Designing a nanobody against thiosulfate sulfurtransferase like domain containing 1

The target is thiosulfate sulfurtransferase like domain containing 1, a rhodanese-like protein from boreoeutherian mammals. Its sequence is: MAGGSRAPSPAPTVSLPELRSLLASGQARLIDVRSREEVAAGTIPGALNIPVSELESALQMEPAAFQALYSAEKPKREDENLIFFCQVGKRGSQATQLARGLGYTGARNYAGAYREWLEKDG

The site is a mostly helical surface running from target E54 to S71, with R36 nearby, and it mixes charged, polar and hydrophobic side chains. The binder is a 119-residue nanobody, numbered sequentially along its chain rather than by an antibody scheme. It starts as: QVQLVESGGGLVQAGGSLRLSCAASGIISSILMLGWYRQAPGKERELVAGIVVIRDRIYYADSVKGRFTISRDNAKNTVYLQMNSLKPEDTAVYYCAAELIEHPAQPYWGQGTQVTVSS

Predicted structure:
Amino acid sequence: MAGGSRAPSPAPTVSLPELRSLLASGQARLIDVRSREEVAAGTIPGALNIPVSELESALQMEPAAFQALYSAEKPKREDENLIFFCQVGKRGSQATQLARGLGYTGARNYAGAYREWLEKDG
Amino acid sequence: QVQLVESGGGLVQAGGSLRLSCAASGIISSILMLGWYRQAPGKERELVAGIVVIRDRIYYADSVKGRFTISRDNAKNTVYLQMNSLKPEDTAVYYCAAELIEHPAQPYWGQGTQVTVSS
Repeated sequence: MAGGSRAPSPAPTVSLPELRSLLASGQARLIDVRSREEVAAGTIPGALNIPVSELESALQMEPAAFQALYSAEKPKREDENLIFFCQVGKRGSQATQLARGLGYTGARNYAGAYREWLEKDG
Repeated sequence: QVQLVESGGGLVQAGGSLRLSCAASGIISSILMLGWYRQAPGKERELVAGIVVIRDRIYYADSVKGRFTISRDNAKNTVYLQMNSLKPEDTAVYYCAAELIEHPAQPYWGQGTQVTVSS
């Protein structure tokens, strides 16, 4: 196992205080990767819902198709604060690694996720 | 794997109507959107209408709202674009396209059908 013996590196993360700062300054693009059913019960204000199952296709489609599907501008690969989250952190980590593999090198996981957001009153 | 075949294009005078069809065949996984794009010479391709299947919605570009209607016949795996009140600026090659969940090297495209609107 010479070149492949290490566990995969964890996705880069963002803390709740940094997330609040980025949202307040308009510098964050926040993506909720939970299912549509989960998001119907509530999400972080301003978040775009893209379930993790369709995220790879979403980030590779033409910008006009993205706009039609999600009613939002497609993230640019150079965006610095593309932030993914889910309910408890796992899908958000998966989404972050997927996006970084597609060239979104500014992608990070809000690992506290929606559970932390609700516990801490946003 | 997925094949899309457009038909129904042609020459029509301004104010006229055409109906485009797109027949889909092959193995089709879960669908995000079925759409019609158009491309005029020297211009970028634009999405003009789409059935956003995953969200149960229909999308139209502003330039065609009220004039174009997209619909689907699931039994025939066919998508239609009814184009009314055609204008010379609608002249383009029209392409059917499918966005699928599990196929990241997409969209799947048809070969295109020419629509020419004379003044």

All structures and binding changes here are computational predictions, not experimental observations. Each mutant is compared with its parent, the best design up to that point.

1. Is complex formation favoured or disfavoured by I54F/D56G/E99H/P104L? It is predicted to be strongly favoured. In CDR3, P104 lies against target E56, whereas L104 reaches target E54, S57, A58, M61 and L69 and makes a backbone hydrogen bond to S57. H99, like the glutamate before it, only grazes target M61 and A65. In CDR2, F54 keeps the contact with target R36, and position 56 has no steady partner before or after. The pose shifts, and framework R45 loses its salt bridge to target E62. Covering hydrophobic surface with leucine and removing two acids near an acidic site may both help, but no single substitution can take the credit. This mutant becomes the parent.

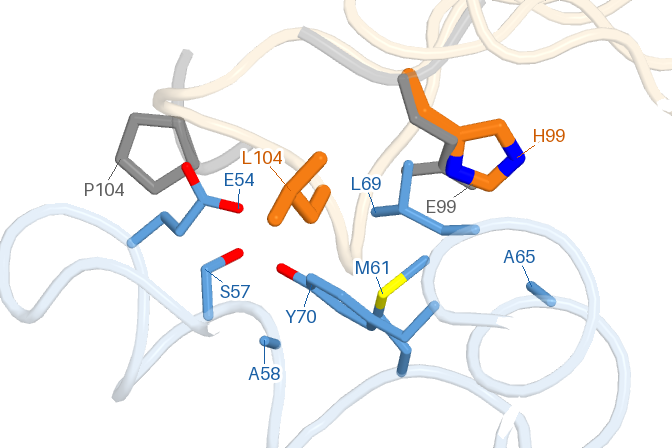
P104L and E99H near target E54, S57, M61, A65 and L69, with the old binder laid onto the new pose, old side chains gray, new ones orange and target residues blue. Throughout, dashed lines are the polar contacts of just the one model drawn; only those that persist from model to model count as bonds in the text.

2. How does L32D affect recognition of the target? Predicted recognition suffers. In CDR1, L32 only brushes target R36, E54 and L69. The aspartate contacts L69, but it also brings a negative charge close to target E54, and binder R55 now sits near the like-charged target R36. Repulsion is a plausible cause, and the parent keeps L32.

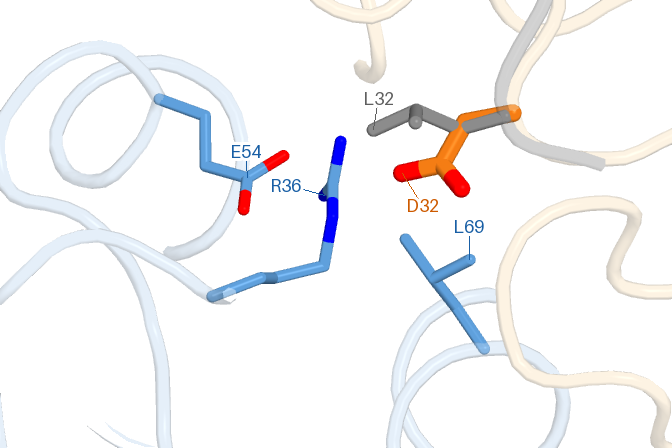
L32D beside target R36, E54 and L69.

3. Is the Y59K mutant worse at binding than the parent? Yes, it is predicted to be worse. Both side chains at this CDR2 position rest against target A68, but framework L47 loses its contact with target A65 in the mutant. A flat ring probably covers alanine's methyl group better than a flexible, charged lysine does. Y59 stays.

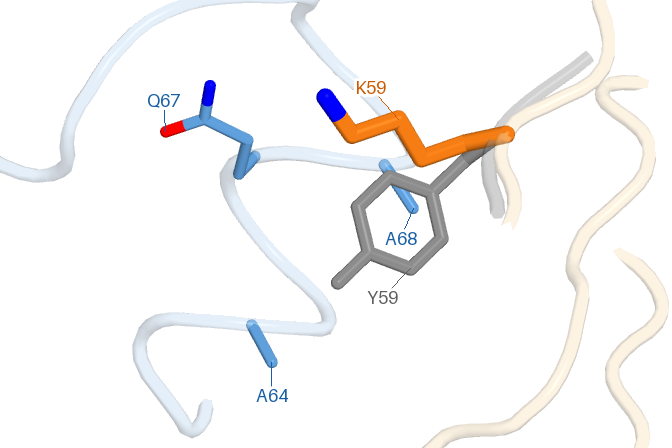
Y59K beside target A64, Q67 and A68.

4. Does the M33L mutant hold on to the target more tightly? Seemingly yes, according to the model. Methionine and leucine at this CDR1 position touch the same target residues, A65, A68 and L69, so the contacts alone do not explain the gain. Leucine is less flexible and may fit this hydrophobic helix face with less loss of freedom. M33L is carried forward.

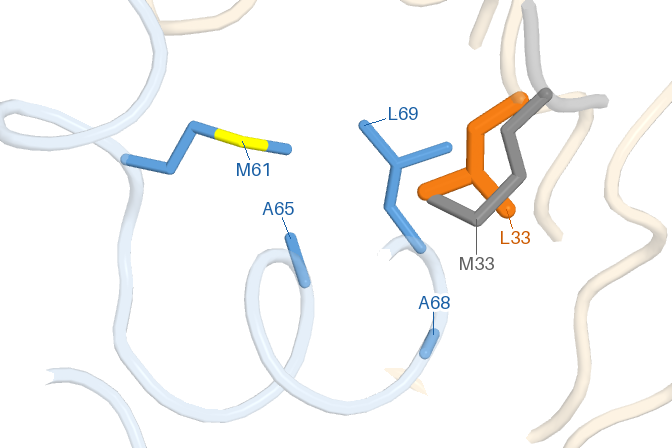
M33L beside target M61, A65, A68 and L69.

5. Does V52I/F54L/R57K/L104R favour or disfavour the complex? The prediction is that it strongly disfavours it. In the parent's CDR2, V52 touches target L69, F54 lies against target R36, and R57 hydrogen-bonds to target S71 and the backbone of A68. The mutant cannot be placed reliably, so its contacts are unknown. Putting a charged arginine where L104 meets target A58, M61 and L69 is a likely problem, though the CDR2 substitutions could also contribute. None is kept.

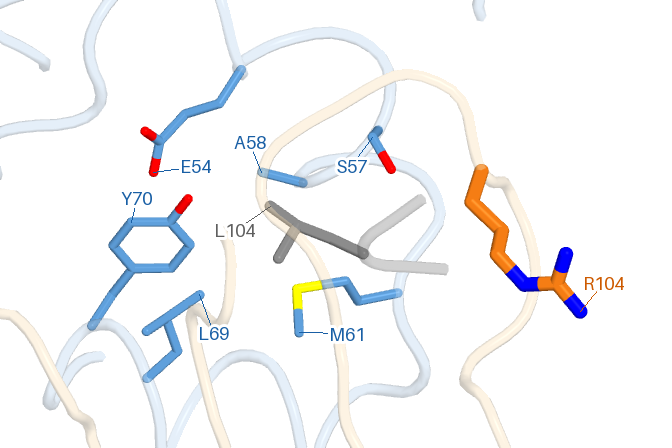
L104R near target E54, S57, A58, M61 and L69, with the mutant laid onto the parent's pose.

6. What does L32A do to recognition? Predicted recognition looks essentially the same. L32 touches target L69 in the current parent, while alanine hardly reaches it, and neighbouring binder L33 loses its own L69 contact. Bulk at position 32 therefore seems dispensable, which suggests that aspartate's trouble there is its charge. The parent is unchanged.

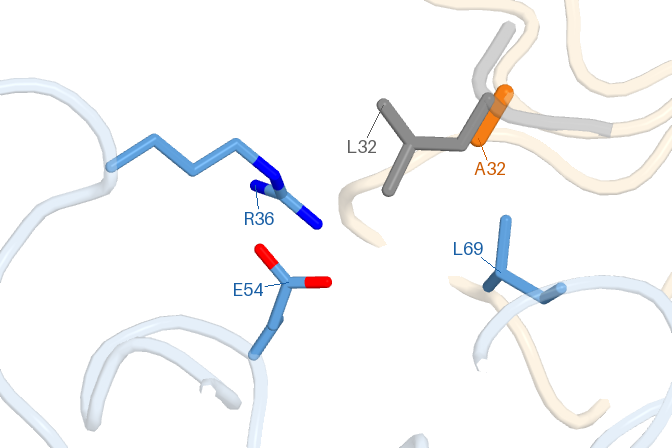
L32A beside target R36, E54 and L69.

7. Does the H99G mutant bind less well than the parent? Yes, the model makes it far worse. H99 only grazes target M61 and A65, and glycine has no steady contact. Further along CDR3, L104 and A105 lose their backbone hydrogen bonds to target S57, while I101 gains one. The histidine may support the loop's shape, which a flexible glycine would let slip. H99 stays.

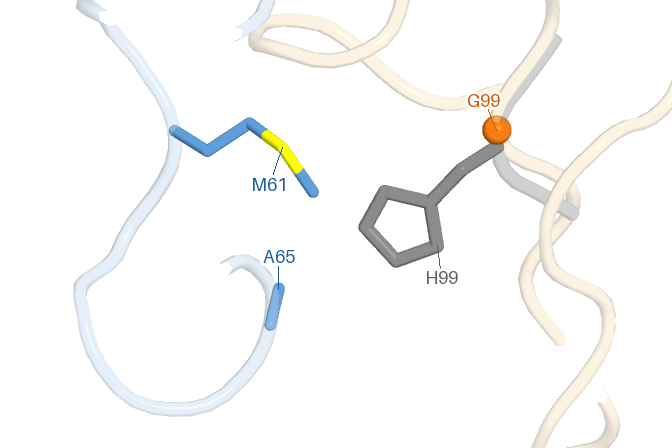
H99G beside target M61 and A65.

8. Does H103D give a tighter hold on the target? Seemingly yes, as computed. Both residues at this CDR3 position make only glancing contact with target S57, and binder A105 actually loses its backbone hydrogen bond to that serine. The contacts do not account for the improvement, although an effect on loop conformation is possible. H103D joins the parent.

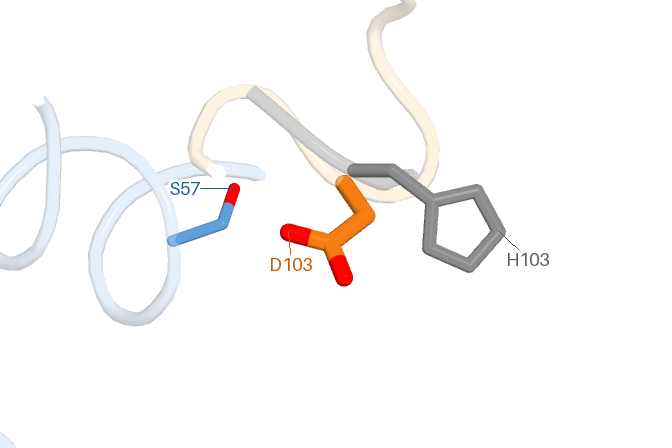
H103D beside target S57.

9. Is complex formation favoured or disfavoured by A105W? It is heavily disfavoured in the prediction. A105 in CDR3 rests against target Q60. Tryptophan extends this to target S57 and M61 and adds a backbone hydrogen bond to S57, but binder H99 loses its contact with M61. The large ring may crowd the loop out of its preferred fit, so touching more of the target need not help. Alanine is retained.

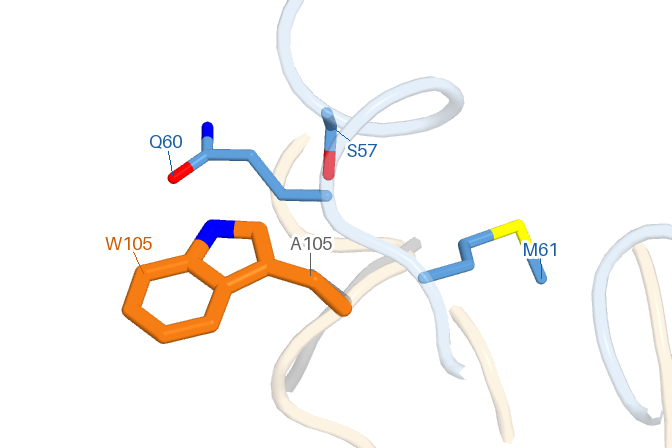
A105W beside target S57, Q60 and M61.

10. How well is the target recognised after L104I? Predicted recognition suffers badly. Isoleucine keeps the contacts with target E54, S57, M61 and L69 and the backbone hydrogen bond, but misses A58. Binder L33 also loses target A65, and H99 loses target M61. New hydrogen bonds from D103 and A105 to target S57 do not compensate. Isoleucine is as large as leucine but branches closer to the backbone, so shape appears to matter here as well as hydrophobicity. L104 stays.

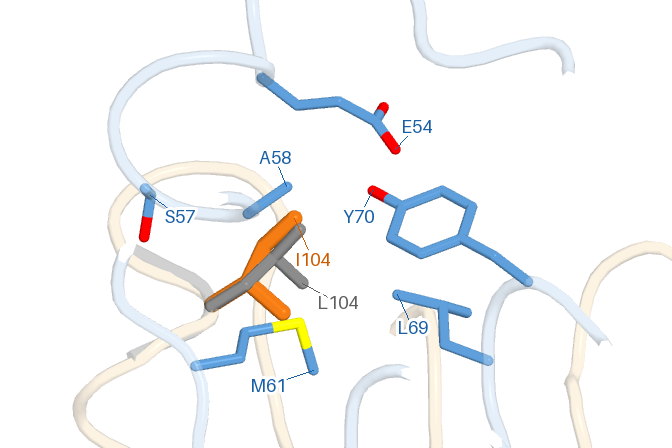
L104I among target E54, S57, A58, M61, L69 and Y70.

11. Is the L33P mutant a poorer binder than the parent? Yes, it is expected to be much poorer. L33 covers target A65, A68 and L69, whereas the proline mutant yields no trustworthy binding arrangement. Proline is shorter, lacks a backbone NH and restricts the chain, so it may both uncover this patch and distort the end of CDR1. The parent keeps leucine.

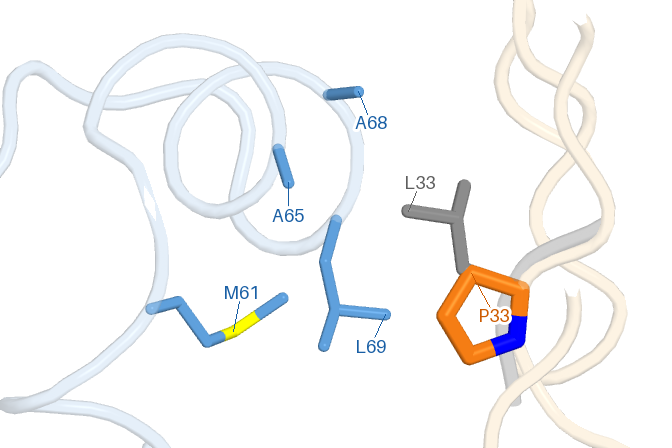
L33P near target M61, A65, A68 and L69, with the mutant laid onto the parent's pose.

12. Does the R57Q/H99W/I101K/L104S mutant hold the target more tightly? Seemingly not; its modelled grip loosens. R57 hydrogen-bonds to target S71 and the backbone of L69, while glutamine only skims S71. S104 keeps the backbone hydrogen bond to target S57 but gives up leucine's packing. There are gains too: W99 adds target A65 to M61, K101 stays against target E54 and adds a backbone hydrogen bond to S57, and framework Y37 bonds to target E62. The losses at 57 and 104 plausibly outweigh these, but the effects cannot be separated. The parent stands.

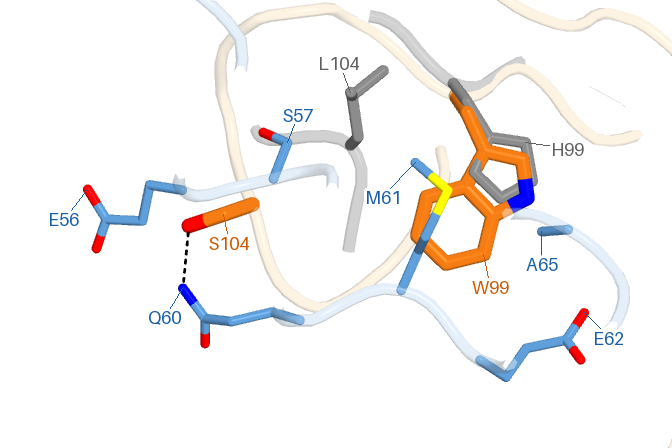
L104S and H99W near target S57, Q60, M61, E62 and A65, with the old binder laid onto the new pose.

13. Does I101L favour or disfavour complex formation? Neither; predicted formation is about the same. Both side chains at this CDR3 position lie against target E54. The choice between these isomers matters greatly at 104, but probably little here because the contact is more peripheral. I101 is kept.

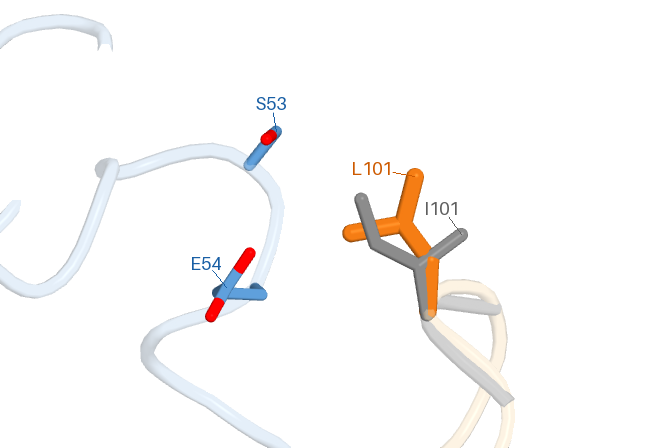
I101L beside target S53 and E54.

14. What effect does H99D have on recognition? Recognition declines in the model. H99 rests against target M61 in this parent, while the shorter aspartate only brushes M61 and A65. A carboxylate is a poor partner for these nonpolar residues, though it costs less than glycine does, perhaps because it still gives the loop some support. Histidine remains.

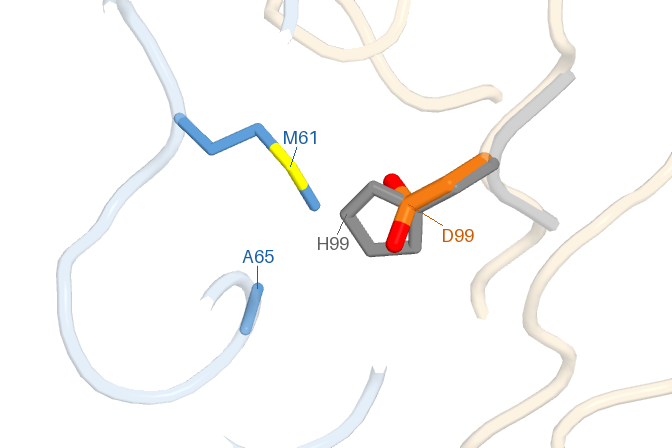
H99D beside target M61 and A65.

15. Is the L32H/F54M/L104H/A105P mutant worse at binding than the parent? Yes, it is predicted to be far worse. In the parent, L32 is marginal, F54 meets target R36, L104 sits among target A58, M61 and L69, and A105 touches target Q60. No dependable complex emerges for the mutant. A polar ring at 104 and a backbone-constraining proline at 105 are reasonable suspects, since both positions are sensitive on their own, but neither is isolated here. The substitutions are dropped.

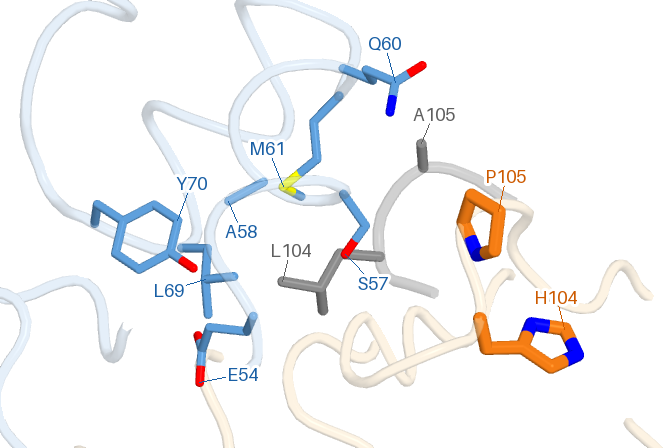
L104H and A105P near target S57, A58, Q60, M61 and L69, with the mutant laid onto the parent's pose.

The best design is mutant 8, which carries M33L/I54F/D56G/E99H/H103D/P104L. It has a confidently modelled interface and is predicted to bind far better than the starting nanobody. Its sequence is: QVQLVESGGGLVQAGGSLRLSCAASGIISSILLLGWYRQAPGKERELVAGIVVFRGRIYYADSVKGRFTISRDNAKNTVYLQMNSLKPEDTAVYYCAAHLIEDLAQPYWGQGTQVTVSS

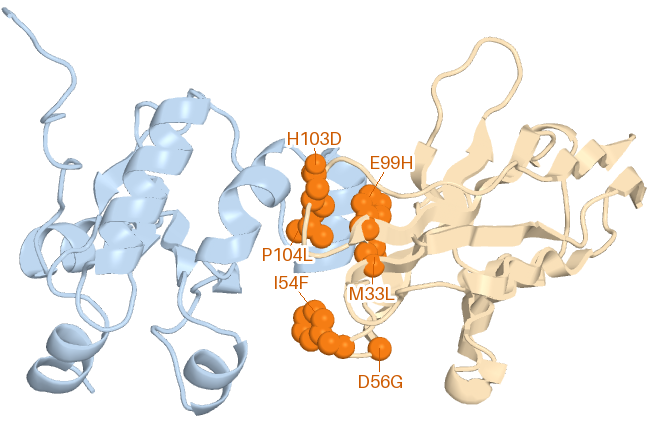
The whole final complex, with the target pale blue, the binder pale orange and side chains that differ from the start as orange spheres.

Against this target, the predictions favour well-fitted hydrophobic side chains over the patch formed by target A58, M61, A65, A68 and L69. Leucine is preferred at binder 104, where the backbone also bonds to target S57, and at binder 33. Histidine at 99 beside target M61, tyrosine at 59 over target A68 and a small alanine at 105 against target Q60 each beat the alternatives tried singly. Aspartate is preferred to histidine at 103, for unclear reasons.

Binder L47, V52, F54 and R57 complete the interface, meeting target A64 and A65, L69, R36 and S71 respectively, but none is tested alone. Position 32 tolerates alanine and position 101 tolerates leucine. The predictions argue against aspartate at 32 or 99, lysine at 59, glycine at 99, proline at 33, tryptophan at 105, and even so modest a change as isoleucine at 104.